The binder covered a patch of β-sheet on a DUF4286 family protein from a Saprospiraceae bacterium. Nonpolar side chains and small polar ones shared this surface, which had charged loops nearby and a strand edge open to backbone hydrogen bonds.

Target sequence: MISYNVSVTIDSEIEQEWVEWMKTIHIPDVMATGCFTEYRFYKLMKPEDEEGLTFIMQYKALTMEDYHRYSTDHAPALQQETHKRYKDRFVAFRTIMVEV

Starting binder, a 93-residue minibinder: GDFDAEDLEELLEENGLEYEEIGDGKYEVYFYDASVDELFEILVKIQQLKFRKPVTREFVLKFVFYDSDGKVTKQAKATLKPNDGEFDVEFLN

The predicted pose of the binder on its target:
Amino acid sequence: MISYNVSVTIDSEIEQEWVEWMKTIHIPDVMATGCFTEYRFYKLMKPEDEEGLTFIMQYKALTMEDYHRYSTDHAPALQQETHKRYKDRFVAFRTIMVEV
Amino acid sequence: GDFDAEDLEELLEENGLEYEEIGDGKYEVYFYDASVDELFEILVKIQQLKFRKPVTREFVLKFVFYDSDGKVTKQAKATLKPNDGEFDVEFLN
Repeated sequence: MISYNVSVTIDSEIEQEWVEWMKTIHIPDVMATGCFTEYRFYKLMKPEDEEGLTFIMQYKALTMEDYHRYSTDHAPALQQETHKRYKDRFVAFRTIMVEV
Repeated sequence: GDFDAEDLEELLEENGLEYEEIGDGKYEVYFYDASVDELFEILVKIQQLKFRKPVTREFVLKFVFYDSDGKVTKQAKATLKPNDGEFDVEFLN
């Protein structure tokens, strides 16, 4: 089982819009690729002196091949949609982990 | 201001991390008897700093994990690039 994790820090001013877009458009589009079997979407609880809001997405793939298919065939277009809509309003990083 | 080497080094030092600059913009960061959770914590802090300060040059951080016997147990790499609101982290075992 592969966990594809995305950590995103966003402008606090766009929280409501971004969360709604994630839930109603982006996450459904990612799941519709058929590369992942489940997801979880979290807001990171942060200390008092935080700037920006951080969220974590976890997508589960059965195999590394499923993740590679996502990365090659789907990720560029889906990431382009995010950059088009939210350019300069977020920073993201990604990790790939195997469940042990 | 812009995300530079001083910002990165200060972040590592403030978090008590031992590191070495192994090339221009290239760092090795050392974890001792540590978990992947500790790596995630520092990566989120790097992400938050990058959110406030645009990256103007490439930085490469190699994270090296040692056990109590001094053996390398894990390695990971994060690459920060200019004009990119994203960075990838890969495990190198």

At the start, the binder's helix 2 lay across target T9, V91 and F93, and its strand 5, with the preceding loop, paired with the backbone of target A92 and R94. All structures and outcomes here were computed, not measured, with each swap's effect inferred from how a model rated the interface. Every variant was made from, and compared with, the best design so far, called the incumbent.

## Variant 1

The binder received L39->A/F51->L/E58->K. In helix 2, F51 had packed against target T9, I10, D11, G52, F90 and V91, while L39 and E58 had no steady contact. The variant ranked worse and was dropped. The model could not place it confidently, leaving no contacts to show which swap mattered.

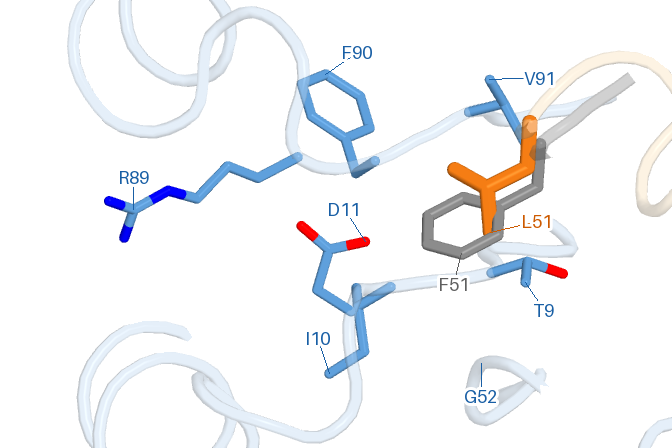
F51->L beside target T9, I10, F90 and V91, with the old side chain gray, the new one orange and target residues blue. Each close-up shows one of several predicted models, with close polar atoms joined by dashes; the description keeps to bonds found in a majority of the models.

## Variant 2

L43->F/F51->D/G85->K changed the binder's contact with target F93 (L43), its broad contact around target V91 (F51) and a loop residue whose backbone bonded to target A92 (G85). Predicted binding was reduced. No reliable pose emerged, though aspartate at 51 would plausibly be costly, since it brings a charge against nonpolar side chains.

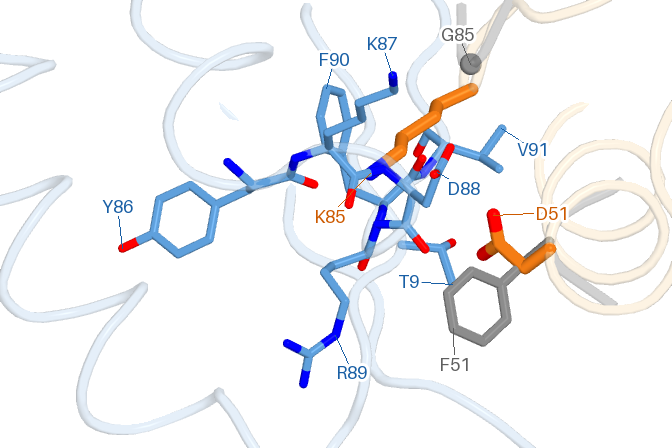
F51->D/G85->K laid onto the earlier pose, near target T9, D88, F90 and V91.

## Variant 3

Next came F40->V/K50->N/F51->L/F91->I. Binder F40 had rested on target F93, T95 and M97, K50 on target V91, and F51 on the patch around target T9 and F90; binder F91 only grazed target I96. The set was predicted to be damaging. Its placement was uncertain, and although the shorter side chains may have left gaps, the cause was unresolved.

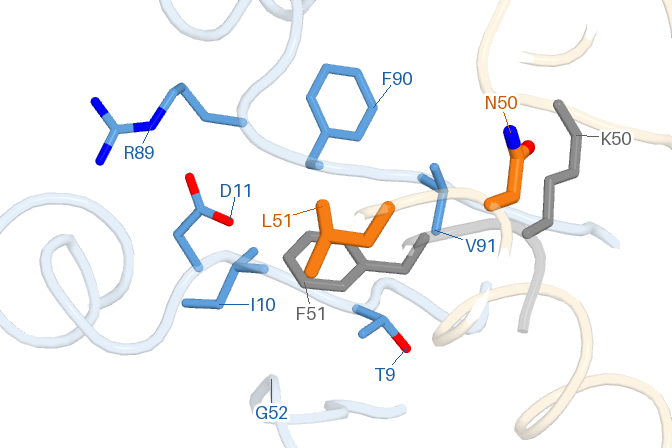
F51->L/K50->N near target T9, I10, F90 and V91.

## Variant 4

F51->L/G85->S paired a swap at the binder's broad helix contact with one at the glycine bonded to target A92. This variant ranked better and became the incumbent.

Binder L51 packed on target T9, I10, R89, F90 and V91, giving up D11 and G52. S85 kept the backbone bond and added packing on target F90, while binder Q48 gained hydrogen bonds to target E50 and E51. Either swap could have driven the gain, but leucine was evidently acceptable at 51, suggesting that its companions had hurt variants 1 and 3.

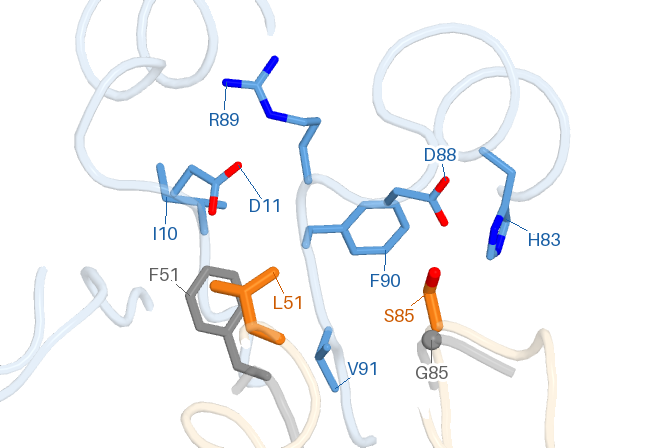
F51->L/G85->S with target I10, H83, R89, F90 and V91.

## Variant 5

Q47->I/Q48->R replaced two glutamines in helix 2. Binder Q47 had hydrogen-bonded to target S7, T9 and the V91 backbone, also packing on F93, and Q48 had bonded to target E50 and the E51 backbone. Predicted binding improved, and both swaps were kept.

I47 packed on target V8, T9, V91 and F93. R48 lay on target T9 and hydrogen-bonded to T54, despite the like charge of target K46 nearby. Nonpolar packing at 47 may have been worth more than the lost hydrogen bonds, which must compete with water, though the arginine could also account for the gain.

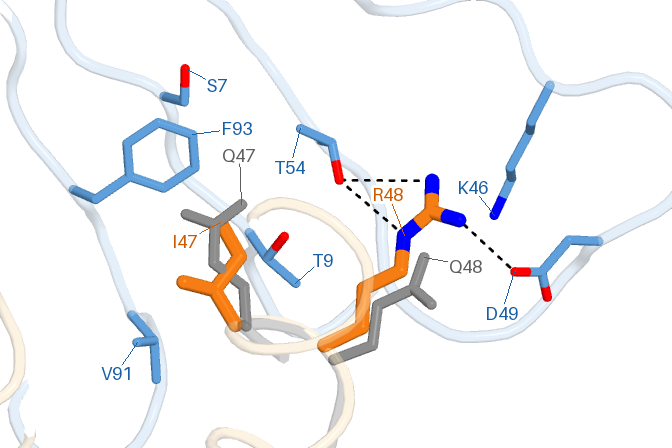
Q47->I/Q48->R with target S7, T9, K46, T54, V91 and F93.

## Variant 6

In V44->I/F65->L/S68->K, only binder V44 had a steady contact, by then with target T54. The combination was predicted to be advantageous and was carried forward. I44 reached target F93 as well as T54, while L65 and K68 stayed off the interface. Isoleucine's extra carbon probably filled space over the sheet, although the distant swaps were not tested separately.

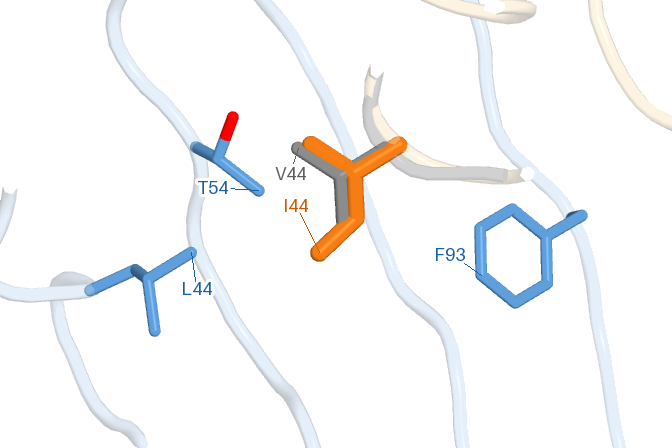
V44->I beside target L44, T54 and F93.

## Variant 7

I47->V/L51->M/E86->K altered both helix residues packed on target T9 and V91, plus binder E86, which had bonded to target H83 and formed a salt bridge with R94. It ranked far worse, and the model found no convincing arrangement. Lysine facing an arginine could have been repelled, and valine may have underfilled the space at 47.

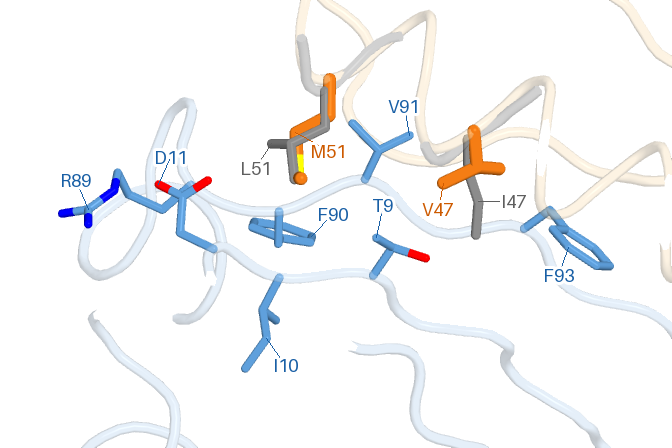
L51->M/I47->V near target T9, I10, F90, V91 and F93.

## Variant 8

The swaps were F40->W/L43->I/K50->R/E86->Q. Binder F40 and L43 had shared target F93, K50 had touched target V91, and E86 had engaged target H83 and R94. Predicted binding fell sharply, with no dependable pose. Tryptophan's bulk or isoleucine's different branching might have disturbed the fit around F93, but no single cause could be identified.

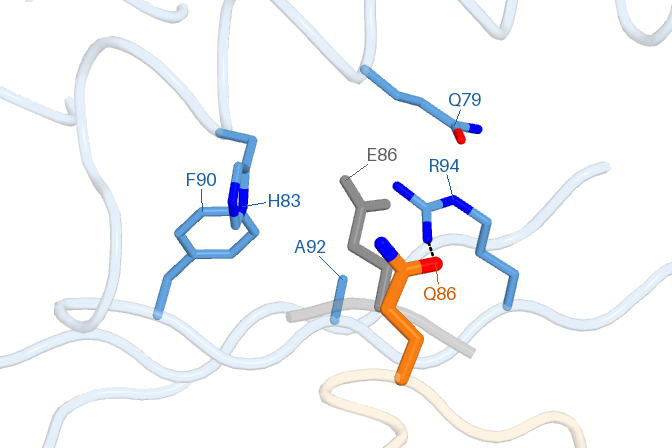
E86->Q near target H83, F90, A92 and R94.

## Variant 9

A5->P/F40->N/K50->L/E86->S revisited binder F40 (on target F93 and T95), K50 (on target V91) and E86 (bonded to target H83 and R94); A5 had no steady contact. The variant ranked better and took over as incumbent.

L50 gave target V91 a fully nonpolar neighbor. S86 packed on target A92 and hydrogen-bonded to R94, and binder S85 now bonded to target H83. Binder I47 also reached target A92, and R48 formed a salt bridge with target E50. N40 hardly met the target, so neither the ring at 40 nor the charge at 86 was essential here. The credit could not be divided among the swaps.

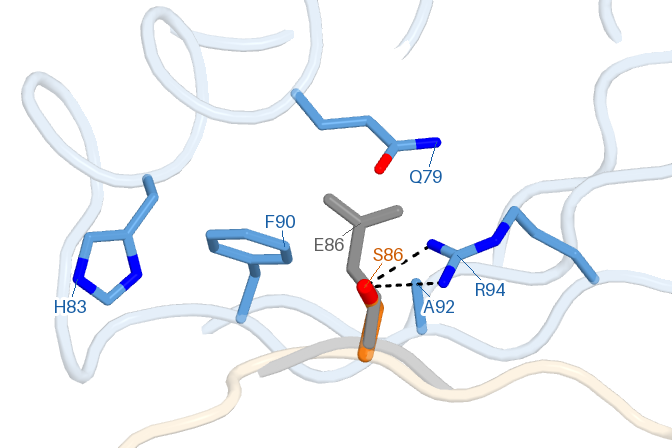
E86->S with target H83, F90, A92 and R94.

## Variant 10

I47->Q/R48->Q/T79->K/S86->E restored three starting residues and changed binder T79, which was off the interface. I47 had packed around target V91 and F93, R48 had engaged target T9, E50 and T54, and S86 had bonded to target R94. Predicted binding was reduced.

Q47 recovered its hydrogen bonds and E86 its salt bridge, but Q48 only brushed the target, and binder S85 lost its bond to target H83. The restored polar contacts apparently did not make up for what I47, R48 and the serines had supplied, in line with variants 5 and 9.

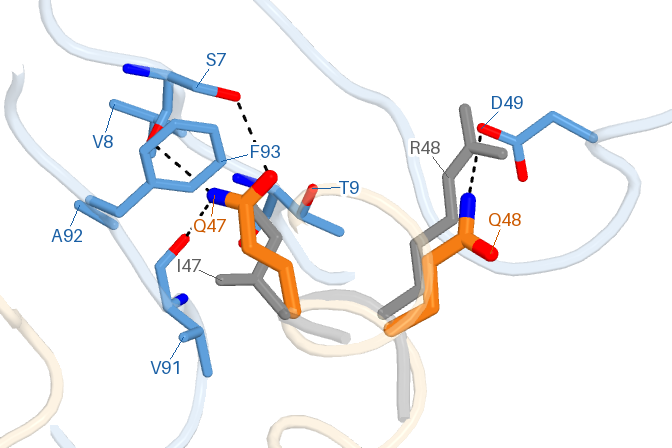
I47->Q/R48->Q with target S7, V8, T9, V91, A92 and F93.

## Variant 11

E14->K/K62->Y/K81->E changed binder residues in helix 1, strand 3 and a loop, none in steady contact with the target. Predicted binding was essentially unchanged, and the incumbent stayed. The new residues made no steady contact either, which probably explains why even charge reversals mattered little.

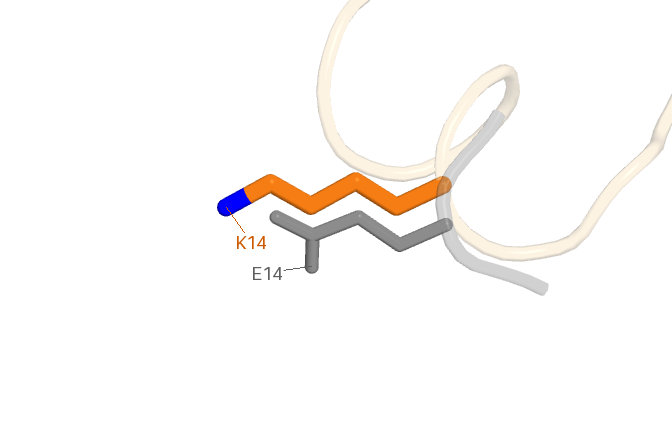
E14->K, with no target residue close enough to be drawn.

## Variant 12

L43->G/L51->I/D88->N affected binder L43 on target F93, L51 on the patch around target F90, and D88, which formed a salt bridge with target R94. The swaps were predicted to be very damaging, and the binder could not be placed with confidence. Glycine removes packing and tends to loosen helices, isoleucine branches closer to the backbone than leucine, and asparagine lacks the charge; any of these could have contributed.

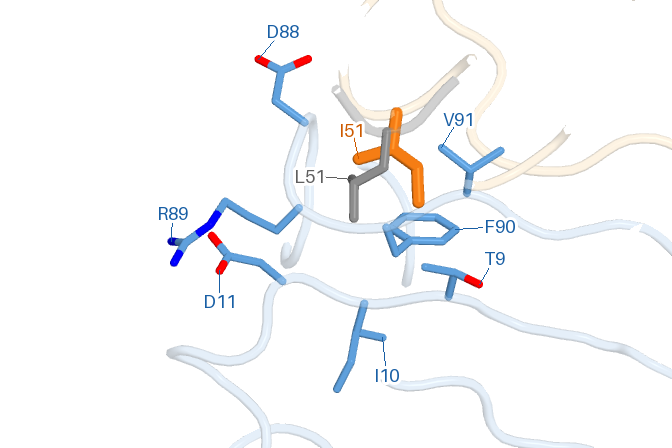
L51->I laid onto the earlier pose, near target T9, I10, R89, F90 and V91.

## Variant 13

L43->E/L51->E put glutamates in place of the binder leucines that packed on target F93 and around target I10, F90 and V91. This ranked far worse. The pose was unreliable, but a likely reason was the cost of taking charged groups out of water and pressing them against nonpolar surface.

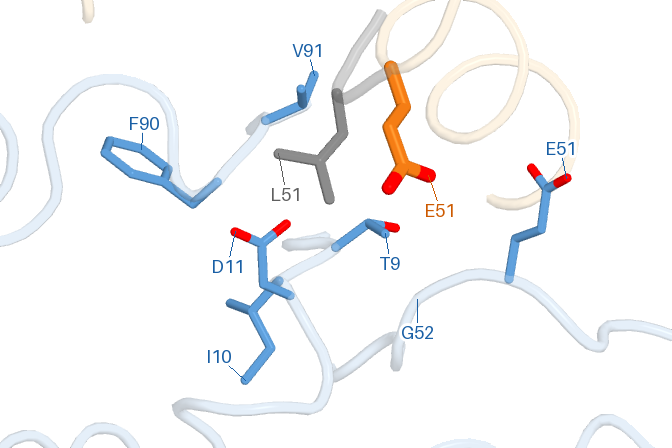
L51->E near target T9, I10, D11, E51, F90 and V91.

## Variant 14

I46->L/Q75->K altered helix 2 and strand 4 at binder positions with no steady target contact. The pair was predicted to be tolerated, ranking about level with the incumbent, and was not adopted. Neither new residue engaged the target, so even the contacting helix seemed to accept a conservative swap away from the interface.

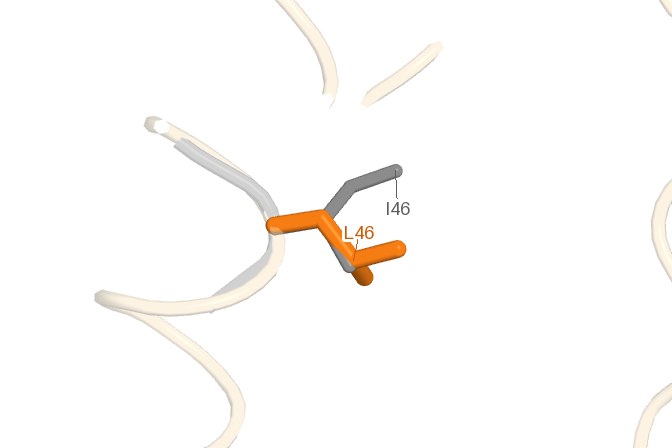
I46->L, with no target residue near enough to show.

## Variant 15

F87->A/D88->Q changed strand 5. Binder F87 had packed on target F93 and made backbone bonds to A92 and R94, while binder D88 paired with the charge of target R94. Predicted binding was greatly reduced, and no trustworthy complex resulted. Alanine can make the same backbone bonds, so the lost ring, the lost salt bridge or a less stable strand were the likelier causes.

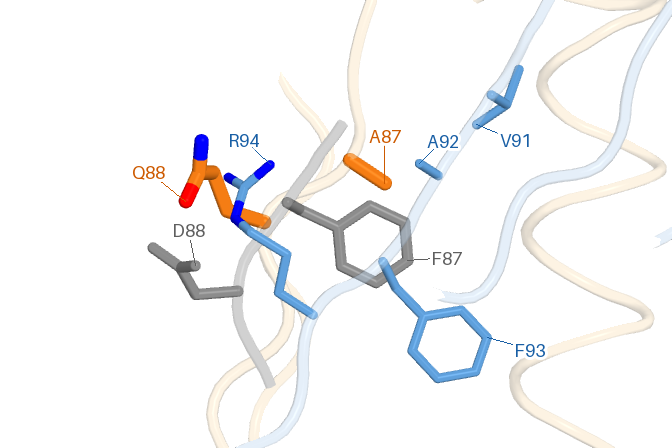
F87->A/D88->Q laid onto the earlier pose, by target V91, A92, F93 and R94.

## Variant 16

S85->Y/S86->H replaced the binder serines that hydrogen-bonded to target H83 and R94, respectively. The variant ranked far worse. Y85 packed on target H83 and F90 and kept its backbone bond to A92, and H86 still touched A92, but both side-chain hydrogen bonds were gone. Packing by larger rings seemed a poor substitute for those bonds.

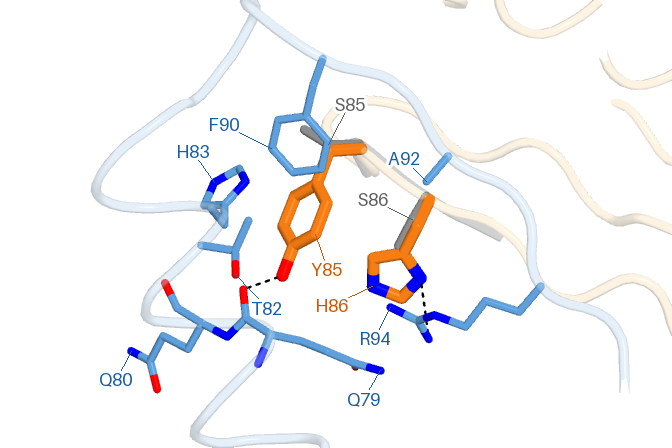
S85->Y/S86->H with target H83, F90, A92 and R94.

## Variant 17

R48->H/L50->F/L51->K/F87->L changed binder R48 (on target T9, E50 and T54), L50 and L51 (both on target V91) and F87 (on target F93). It was predicted to be severely damaging, with the binder's position left unclear. A charge at 51 was again a suspect, alongside the loss of arginine's reach at 48 and of the ring at 87.

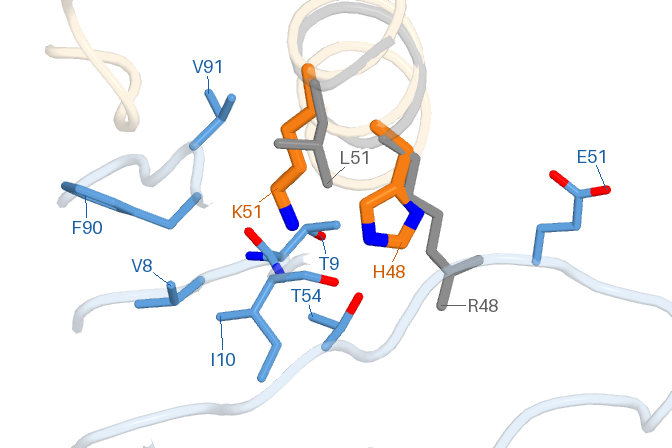
L51->K/R48->H laid onto the earlier pose, near target T9, I10, T54, F90 and V91.

## Variant 18

F87->R/F91->M replaced two binder rings in strand 5, which had rested on target F93 and T95, respectively. Predicted binding dropped steeply, and the model settled on no firm pose. Arginine at 87 would bring a positive charge near target R94 while removing aromatic packing, although the methionine's share was unknown.

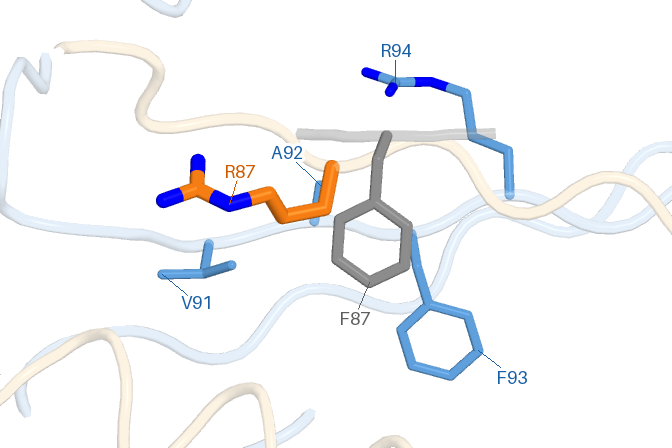
F87->R near target V91, A92, F93 and R94.

## Variant 19

The binder received N40->Y/I47->F/L51->W/S85->A. N40 had only skimmed target F93 and T95, I47 and L51 had packed on target T9 and V91, and S85 had bonded to target H83. The variant ranked far worse and gave no credible pose. The added rings may have crowded the helix off the sheet, and alanine lacks the hydroxyl that served H83.

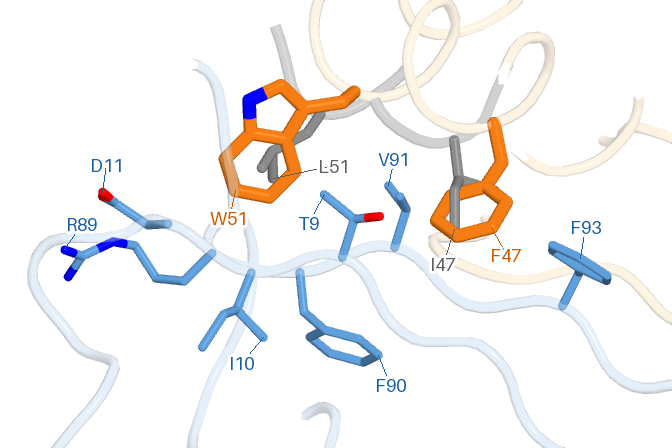
L51->W/I47->F near target T9, I10, F90, V91 and F93.

## The resulting design

Variant 9 was the best overall, ranking far better than the start, with a confidently predicted interface. It combined the swaps of variants 4, 5, 6 and 9.

Final sequence: GDFDPEDLEELLEENGLEYEEIGDGKYEVYFYDASVDELNEILIKIIRLLLRKPVTREFVLKFVLYDKDGKVTKQAKATLKPNDSSFDVEFLN

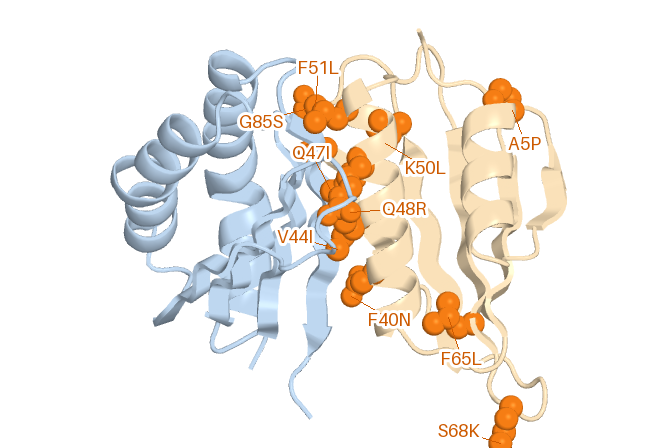
The whole final complex, with the target pale blue, the binder pale orange and side chains that differ from the start as orange spheres.

## What the predictions favor

Because swaps always came in groups, these preferences are inferences from the pattern of results. On the helix, the predictions favor medium-sized aliphatic side chains: binder L43 and I44 on target F93, I47 across target V8, T9, V91, A92 and F93, L50 on target V91, and L51 against target I10, F90 and V91. At the rim, binder R48 suits target E50 and T54. Binder position 40 needs little contact.

Along the strand edge, they favor keeping the backbone pairing of binder 85, 87 and 89 with target A92 and R94. Serines at binder 85 and 86 offer hydrogen bonds to target H83 and R94, and binder D88 answers the charge of R94. Binder F87 and V89 cover target F93, while V89 and F91 rest on target T95.

The predictions argue against charges at binder 43 or 51, bulky residues at 85 and 86, and crowding the helix face with new rings. Every variant that replaced binder L43, F87, D88 or F91 ranked lower, as did every one that replaced L51, even with isoleucine or methionine, so these are the residues to preserve.